# Side-chain choices in a minibinder against a DUF1330 protein

The target was a DUF1330 domain-containing protein from Aquirufa, possibly a single domain of the full protein.

Target sequence: MNRLQFYFKAQTAHGLHSPSIYSLYCEVLNPYLKGQLSYSQLKEALANRYSDCTIMEIQSYKDIAKIPQNTILLFEKPHSQEKIWNEIHSHEGVIQTVDLFDLGILFLKPICPKQHFYLRKMD

Starting minibinder, 93 residues: DNEKEKKELGEEAAEELEQIKDKEERVNFLRKVFAVFAPYIPVPGFAELGEQAAQAFAEGKSKELEELLKKMFPGYEKNEGLSRFADTAVALA

Here is the predicted structure of the unmutated complex.
Amino acid sequence: MNRLQFYFKAQTAHGLHSPSIYSLYCEVLNPYLKGQLSYSQLKEALANRYSDCTIMEIQSYKDIAKIPQNTILLFEKPHSQEKIWNEIHSHEGVIQTVDLFDLGILFLKPICPKQHFYLRKMD
Amino acid sequence: DNEKEKKELGEEAAEELEQIKDKEERVNFLRKVFAVFAPYIPVPGFAELGEQAAQAFAEGKSKELEELLKKMFPGYEKNEGLSRFADTAVALA
């Protein structure tokens, strides 16, 4: 999908019914999307927020079942690789997924129902 | 980068607006596009201007639409995508 189609689909804080995703959005994701956090600062914020998790950057999806469940995956430019991206976030071992258009974030911990979020910035 | 995103959104919006043939669908599409631009445009009363612009488009008031778009998107002529979107909307009104 292109950026306009993504923005039609994407939510801000107003549509979020998950308290954990709402908090993550307001404190980390929205500041990042607004340019208030760099990519490095985003990774630090995620590591601090999820101190029991490991942050891993991925470019392909081979052997997702072998990745420890306490891992948060970062996937750059998911819409440049739409087929791979759709396979990754639909995988049964990937639980919560966040699509920010230019970055995908995947949570492997099986502590909640499988959900896929499209999130965009809000003032 | 906000300027790059506005350019992409403007180009994509112009292209889709041209492909829509039904006037009521075009009006509804414009309302959705203005809601997308709201976070990027720090203009007081942007939502109200957007509704007035959608209504001006629906009524074929192309000069009124152009004036509203200038208020909603100050300096849009300096952004290629926003220019294309605004010119397309005015032409199709």
């Amino acid at each position: 999908m292109n950026r306009l189609q993504f923005y039609f689909k994407a939510q801000t804080a107003h549509g979020l019914h998950s308290p954990s995703i709402y908090s993550l959005y307001c404190e980390v994701l929205n500041p990042y999307l607004k340019g208030q956090l760099s990519y490095s600062q985003l990774k630090e914020a995620l590591a601090n927020r999820y101190s029991d998790c490991t942050i891993m950057e991925i470019q392909s999806y081979k052997d997702i079942a072998k990745i420890p469940q306490n891992t948060i995956l970062l996937f750059e430019k998911p819409h440049s690789q739409e087929k791979i991206w759709n396979e990754i976030h639909s995988h049964e071992g990937v639980i919560q997924t966040v699509d920010l258009f230019d970055l995908g974030i995947l949570f492997l911990k099986p502590i909640c129902p499988k959900q896929h979020f499209y999130l965009r910035k809000m003032d | 980068d906000n300027e790059k995103e506005k350019k992409e959104l403007g180009e994509e919006a112009a292209e889709e607006l041209e492909q829509i043939k039904d006037k009521e669908e075009r009006v509804n599409f414009l309302r959705k596009v203005f809601a997308v631009f709201a976070p990027y445009i720090p203009v007081p009363g942007f939502a109200e201007l957007g509704e007035q612009a959608a209504q001006a488009f629906a009524e074929g008031k192309s000069k009124e639409l152009e004036e509203l778009l200038k208020k909603m998107f100050p300096g849009y002529e300096k952004n290629e995508g926003l220019s294309r979107f605004a010119d397309t909307a005015v032409a199709l009104a």

The site combined the target's Asn2 and helical Arg3, Leu4, Tyr7 and Phe8 with Phe101 and the C-terminal stretch from Arg120 to Asp123. All structures and changes in binding described here were computed, with none measured. Each round compared a binder variant with the reference, the best design up to that point.

## 1. Glu8→Arg + Lys32→Ile

In the starting binder, Glu8 formed a salt bridge with target Arg3, and Lys32 lay against target Phe8. Together, the substitutions were predicted to weaken binding greatly, and no reliable pose emerged. Repulsion between arginines was plausible, although neither substitution was tested alone.

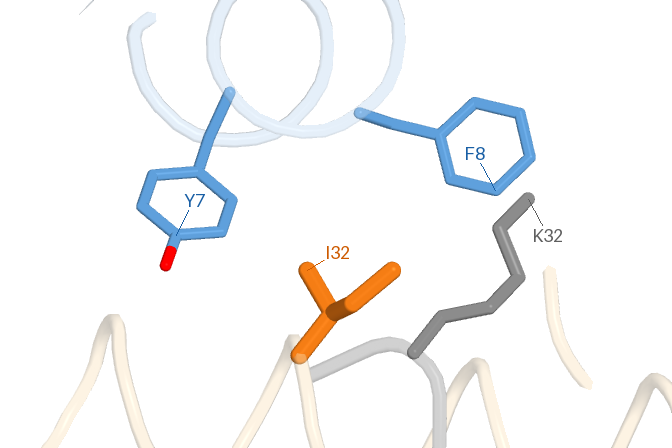
Lys32→Ile is shown near target Tyr7 and Phe8, with the old side chain gray, the new one orange and target residues blue. Each close-up shows one of several predicted models, with close polar atoms joined by dashes; the text counts only contacts that most of the models share.

## 2. Glu12→Met

Glu12, in the binder's first helix, touched target Asn2 and Leu4 and hydrogen-bonded to the backbone of Arg3 and Leu4. Methionine was computed to be highly unfavorable. The pose became uncertain, probably because a nonpolar side chain could not replace those hydrogen bonds.

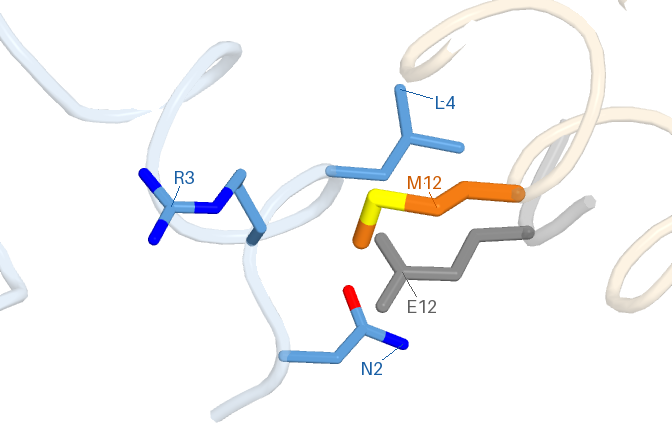
Glu12→Met is shown with target Asn2, Arg3 and Leu4.

## 3. Glu12→Asn

The same backbone-binding glutamate became a shorter, neutral amide. This was predicted to strengthen binding, and the variant became the reference. Asn12 kept the same contacts, although binder Glu5 lost its salt bridge to target Arg3. The amide may have fitted the backbone better, but the contacts alone did not explain the gain.

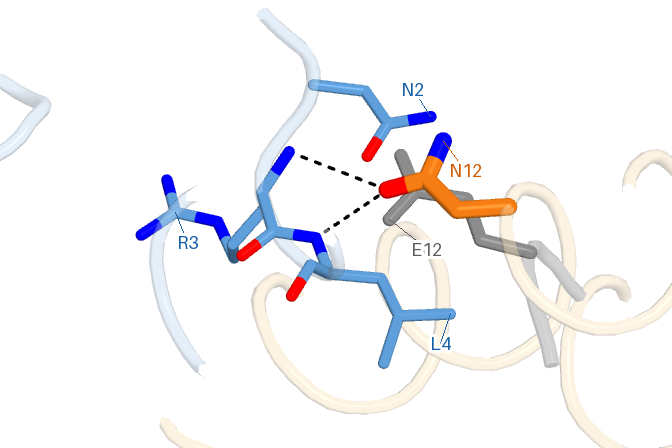
Glu12→Asn is shown with target Asn2, Arg3 and Leu4.

## 4. Glu8→Phe

Glu8, on the first helix, rested against target Arg3 and paired with its charge. Phenylalanine was predicted to destabilize the complex severely. The binder could not be placed reliably, suggesting that an aromatic ring was no substitute for the salt bridge.

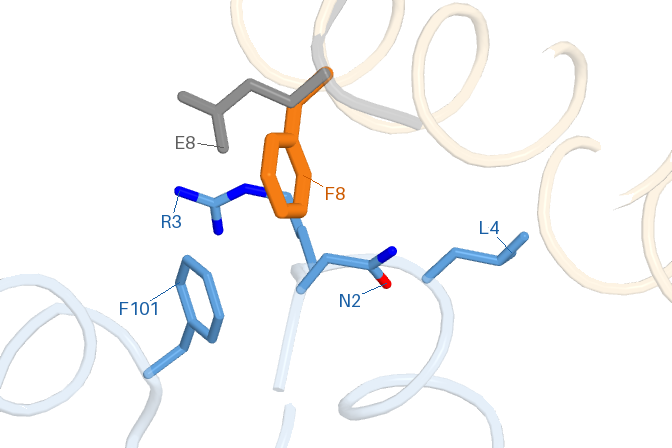
Glu8→Phe is overlaid on the earlier pose, near target Asn2, Arg3, Leu4 and Phe101.

## 5. Glu8→Val + Lys32→Ala

Small nonpolar residues replaced the binder's partners for target Arg3 and Phe8, respectively. Predicted binding weakened sharply, with no dependable pose. Losing the charge pair, the lysine's long hydrocarbon stem, or both could have been responsible.

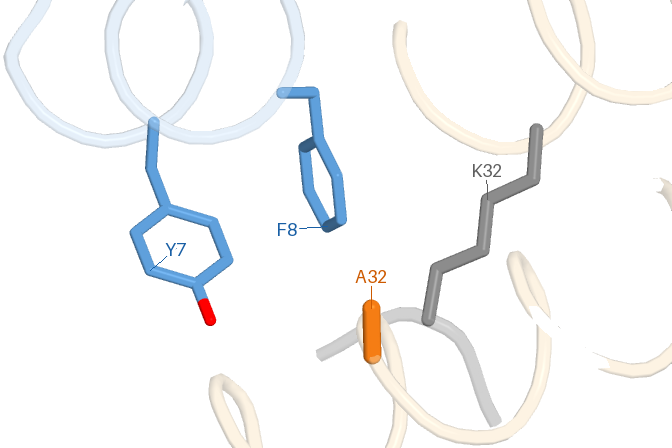
Lys32→Ala is shown with target Tyr7 and Phe8.

## 6. Asn12→Glu + Ala93→Asp

Binder Asn12 held the backbone of target Arg3 and Leu4, while the terminal Ala93 had no lasting target contact. The pair was computed to be unfavorable. Glu12 kept the hydrogen bonds and binder Glu5 regained its bridge to Arg3, but binder Glu8 lost its packing there. Given round 3, the return to glutamate was the likelier cause.

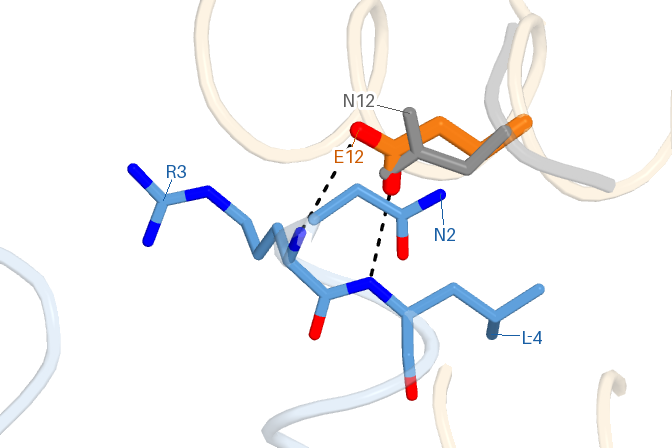
Asn12→Glu is shown with target Asn2, Arg3 and Leu4.

## 7. Val36→Phe

Val36, in the binder's second helix, nestled among target Leu4, Tyr7 and Phe8. Phenylalanine here was predicted to weaken binding greatly. It touched both aromatic residues but not Leu4, and binder Tyr40 lost contact with target Lys121. The ring was probably too bulky for the space.

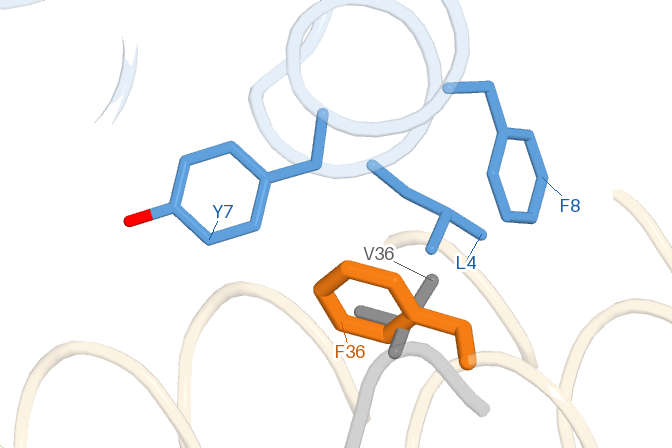
Val36→Phe is shown with target Leu4, Tyr7 and Phe8.

## 8. Val36→Ile

Isoleucine added just one carbon within the same hydrophobic cluster. The substitution was computed to be unfavorable, though less so than phenylalanine. Ile36 also lost target Leu4, while binder Leu9 gained target Tyr7. The trend suggested a tight size limit.

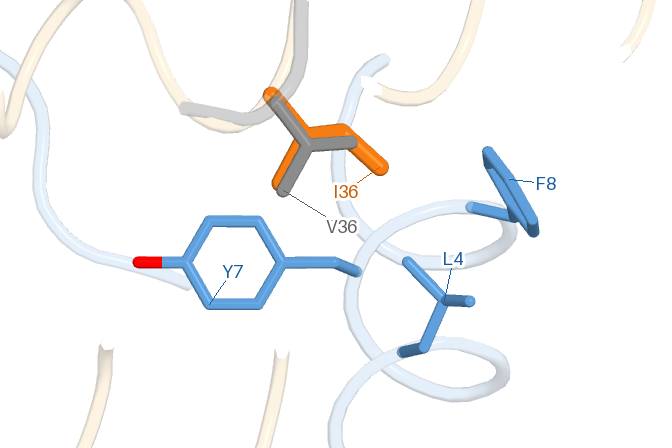
Val36→Ile is shown with target Leu4, Tyr7 and Phe8.

## 9. Glu8→Val

Valine again replaced the glutamate paired with target Arg3, this time alone. A large destabilization of the complex was predicted. Val8 still touched Arg3 but could form no salt bridge. Binder Glu5 lost its packing against Arg3, and binder Asn2 and Tyr40 lost contacts with target Lys121. The charge pair thus seemed to steady the wider interface, and its loss could have sufficed in round 5.

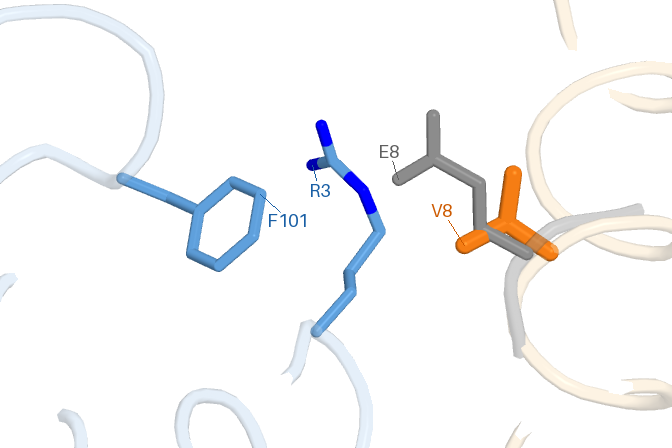
Glu8→Val is shown with target Arg3 and Phe101.

## 10. Leu9→His

From the first helix, Leu9 pressed against target Arg3 and Leu4. Histidine was computed to be strongly unfavorable and left the pose unresolved. A polar ring probably suited the hydrophobic surface around Leu4 poorly.

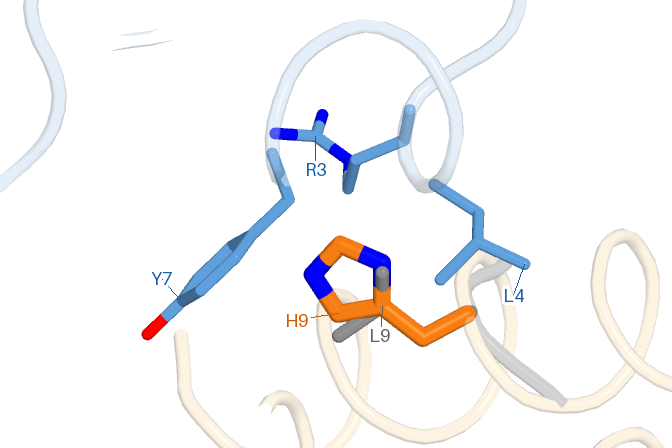
Leu9→His is overlaid on the earlier pose, near target Arg3, Leu4 and Tyr7.

## 11. Leu9→Ile + Pro39→Lys

Binder Leu9 contacted target Arg3 and Leu4, whereas Pro39, in the second helix, only grazed target Tyr7 and Asp123. The pair was predicted to stabilize the complex, and both entered the reference.

Lys39 lay against Tyr7 and Asp123 and formed a salt bridge with the latter, despite the nearby positive charge of target Arg120. Ile9 touched only Arg3, and binder Val36 also lost Leu4. The new charge pair or the removal of a helical proline may have helped, but neither substitution could be credited separately.

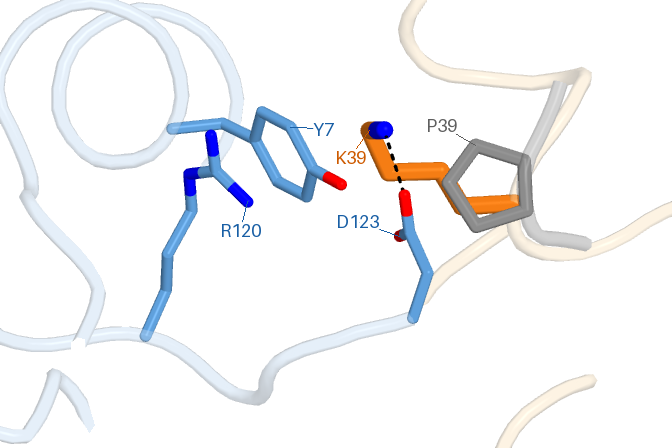
Pro39→Lys is shown with target Tyr7, Arg120 and Asp123.

## 12. Glu5→Trp

In this reference, Glu5 of the first helix leaned on target Arg3 and formed a salt bridge with target Lys121. Tryptophan was predicted to weaken binding. It merely brushed Arg3, and binder Asn2 lost its hydrogen bond to Lys121. New contacts from binder Ile9 to target Leu4 and binder Lys39 to target Tyr7 apparently did not offset the missing charge.

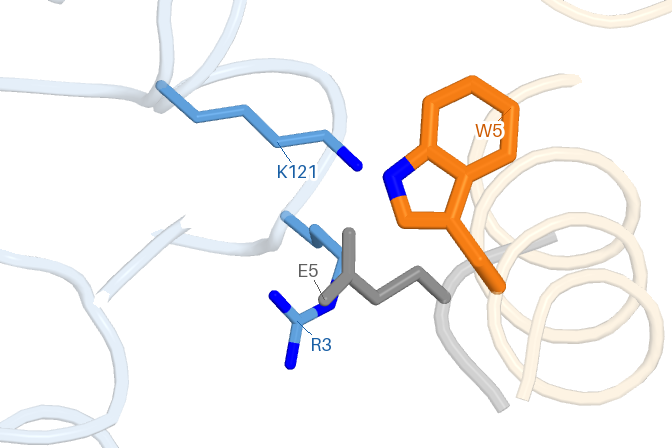
Glu5→Trp is shown with target Arg3 and Lys121.

## 13. Asp1→Met

Asp1, at the binder's N-terminus, had no persistent contact with the target. Methionine was computed to be favorable and was carried forward. Met1 settled against target Tyr7, binder Glu5 gained a salt bridge to target Arg3 and a hydrogen bond to Tyr7, and binder Ile9 reached target Leu4. These gains probably outweighed the loss of binder Asn2's hydrogen bond to target Lys121 and binder Lys39's bridge to target Asp123.

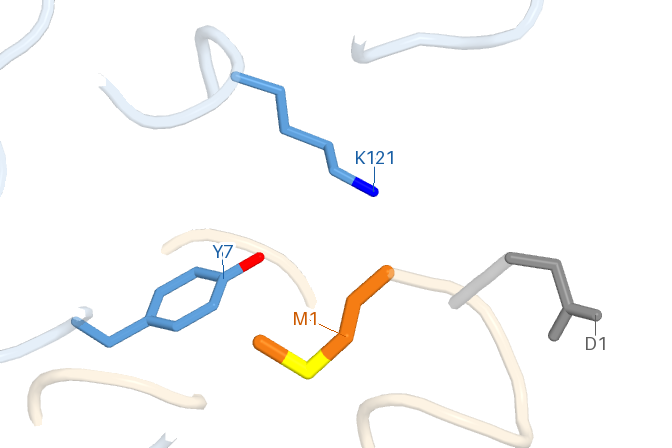
Asp1→Met is shown near target Tyr7 and Lys121, with the old binder overlaid on the new pose.

## 14. Glu5→Gln

Binder Glu5 now bridged target Arg3 and Lys121 and hydrogen-bonded to Tyr7. Glutamine was predicted to destabilize the complex greatly, and no trustworthy pose remained. Since the two side chains are similar in shape, the negative charge was probably what mattered.

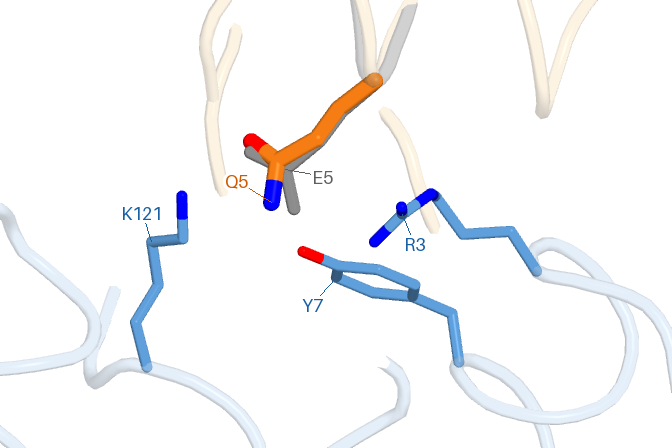
Glu5→Gln is overlaid on the earlier pose, near target Arg3, Tyr7 and Lys121.

## 15. Ile9→Trp + Lys39→Asn

Binder Ile9 sat among target Arg3, Leu4 and Tyr7, and binder Lys39 reached target Arg120 and Asp123. The combination was computed to be very unfavorable, leaving the binder's placement uncertain. Tryptophan may have crowded the interface and asparagine may have lacked reach, but their effects were not separated.

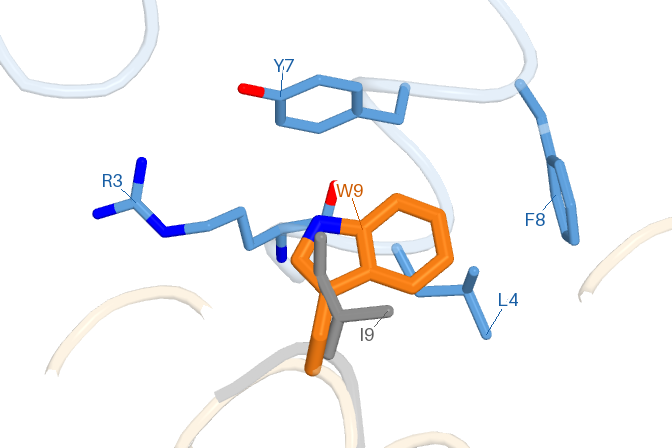
Ile9→Trp is overlaid on the earlier pose, near target Arg3, Leu4, Tyr7 and Phe8.

## 16. Lys32→Leu + Val36→Leu

Both second-helix residues touched target Phe8, and Val36 also met target Tyr7. With two leucines, binding was predicted to weaken drastically, and no clear pose emerged. Crowding at position 36 would fit rounds 7 and 8, although losing Lys32 could also have contributed.

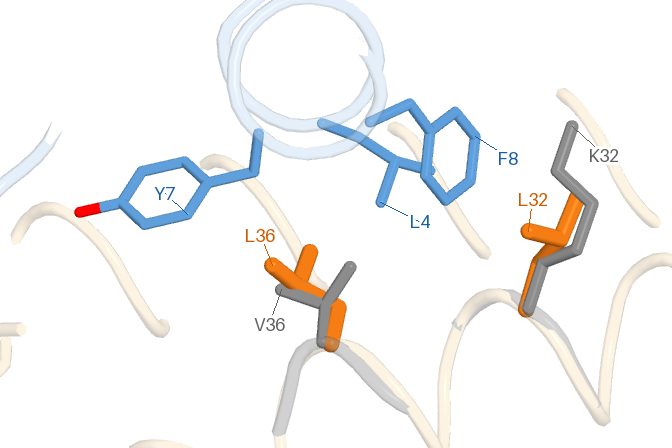
Lys32→Leu + Val36→Leu is overlaid on the earlier pose, near target Leu4, Tyr7 and Phe8.

## 17. Lys4→Trp

Lys4, on the first helix, held its positive charge close to target Arg3. Predicted binding was essentially unchanged, so the reference stayed. Trp4 found no steady partner, and the like-charge pairing it removed had apparently cost little.

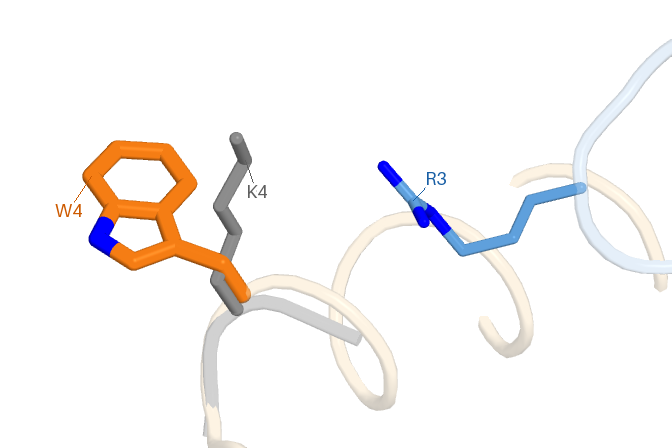
Lys4→Trp is shown with target Arg3.

## What this target wants from a binder

The best design, from round 13, carried Asp1→Met + Leu9→Ile + Glu12→Asn + Pro39→Lys and was predicted to bind far more strongly than the starting design.

Final sequence: MNEKEKKEIGENAAEELEQIKDKEERVNFLRKVFAVFAKYIPVPGFAELGEQAAQAFAEGKSKELEELLKKMFPGYEKNEGLSRFADTAVALA

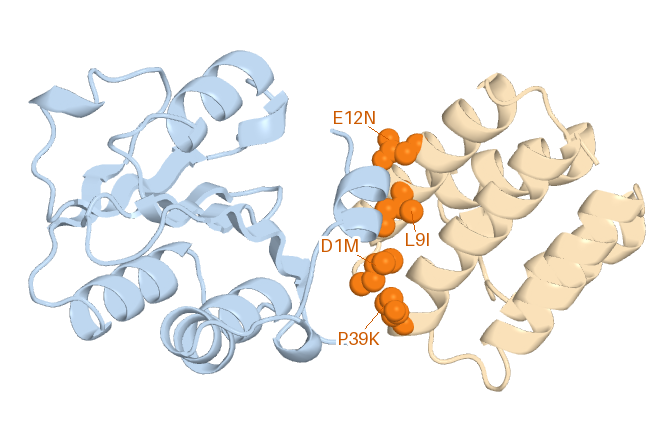
The final complex is shown with the target pale blue, the binder pale orange and side chains that differ from the start as orange spheres.

On the binder's first helix, the predictions favored glutamates at positions 5 and 8, both facing target Arg3 and the former also reaching Lys121. Position 12 needed to hydrogen-bond to the target backbone, with asparagine preferred over glutamate.

The target's Leu4, Tyr7 and Phe8 were best covered by compact hydrophobic residues, binder Ile9 and Val36, with methionine favored at position 1. Binder Phe29, Val33 and Tyr40 also carried the interface but were never varied. Binder Lys32, against target Phe8, and Lys39, beside target Asp123, were changed only in pairs, so their individual value remained uncertain.

The predictions argued against removing either negative charge at 5 or 8, placing a nonpolar side chain at 12, introducing a ring at 9, or enlarging the valine at 36.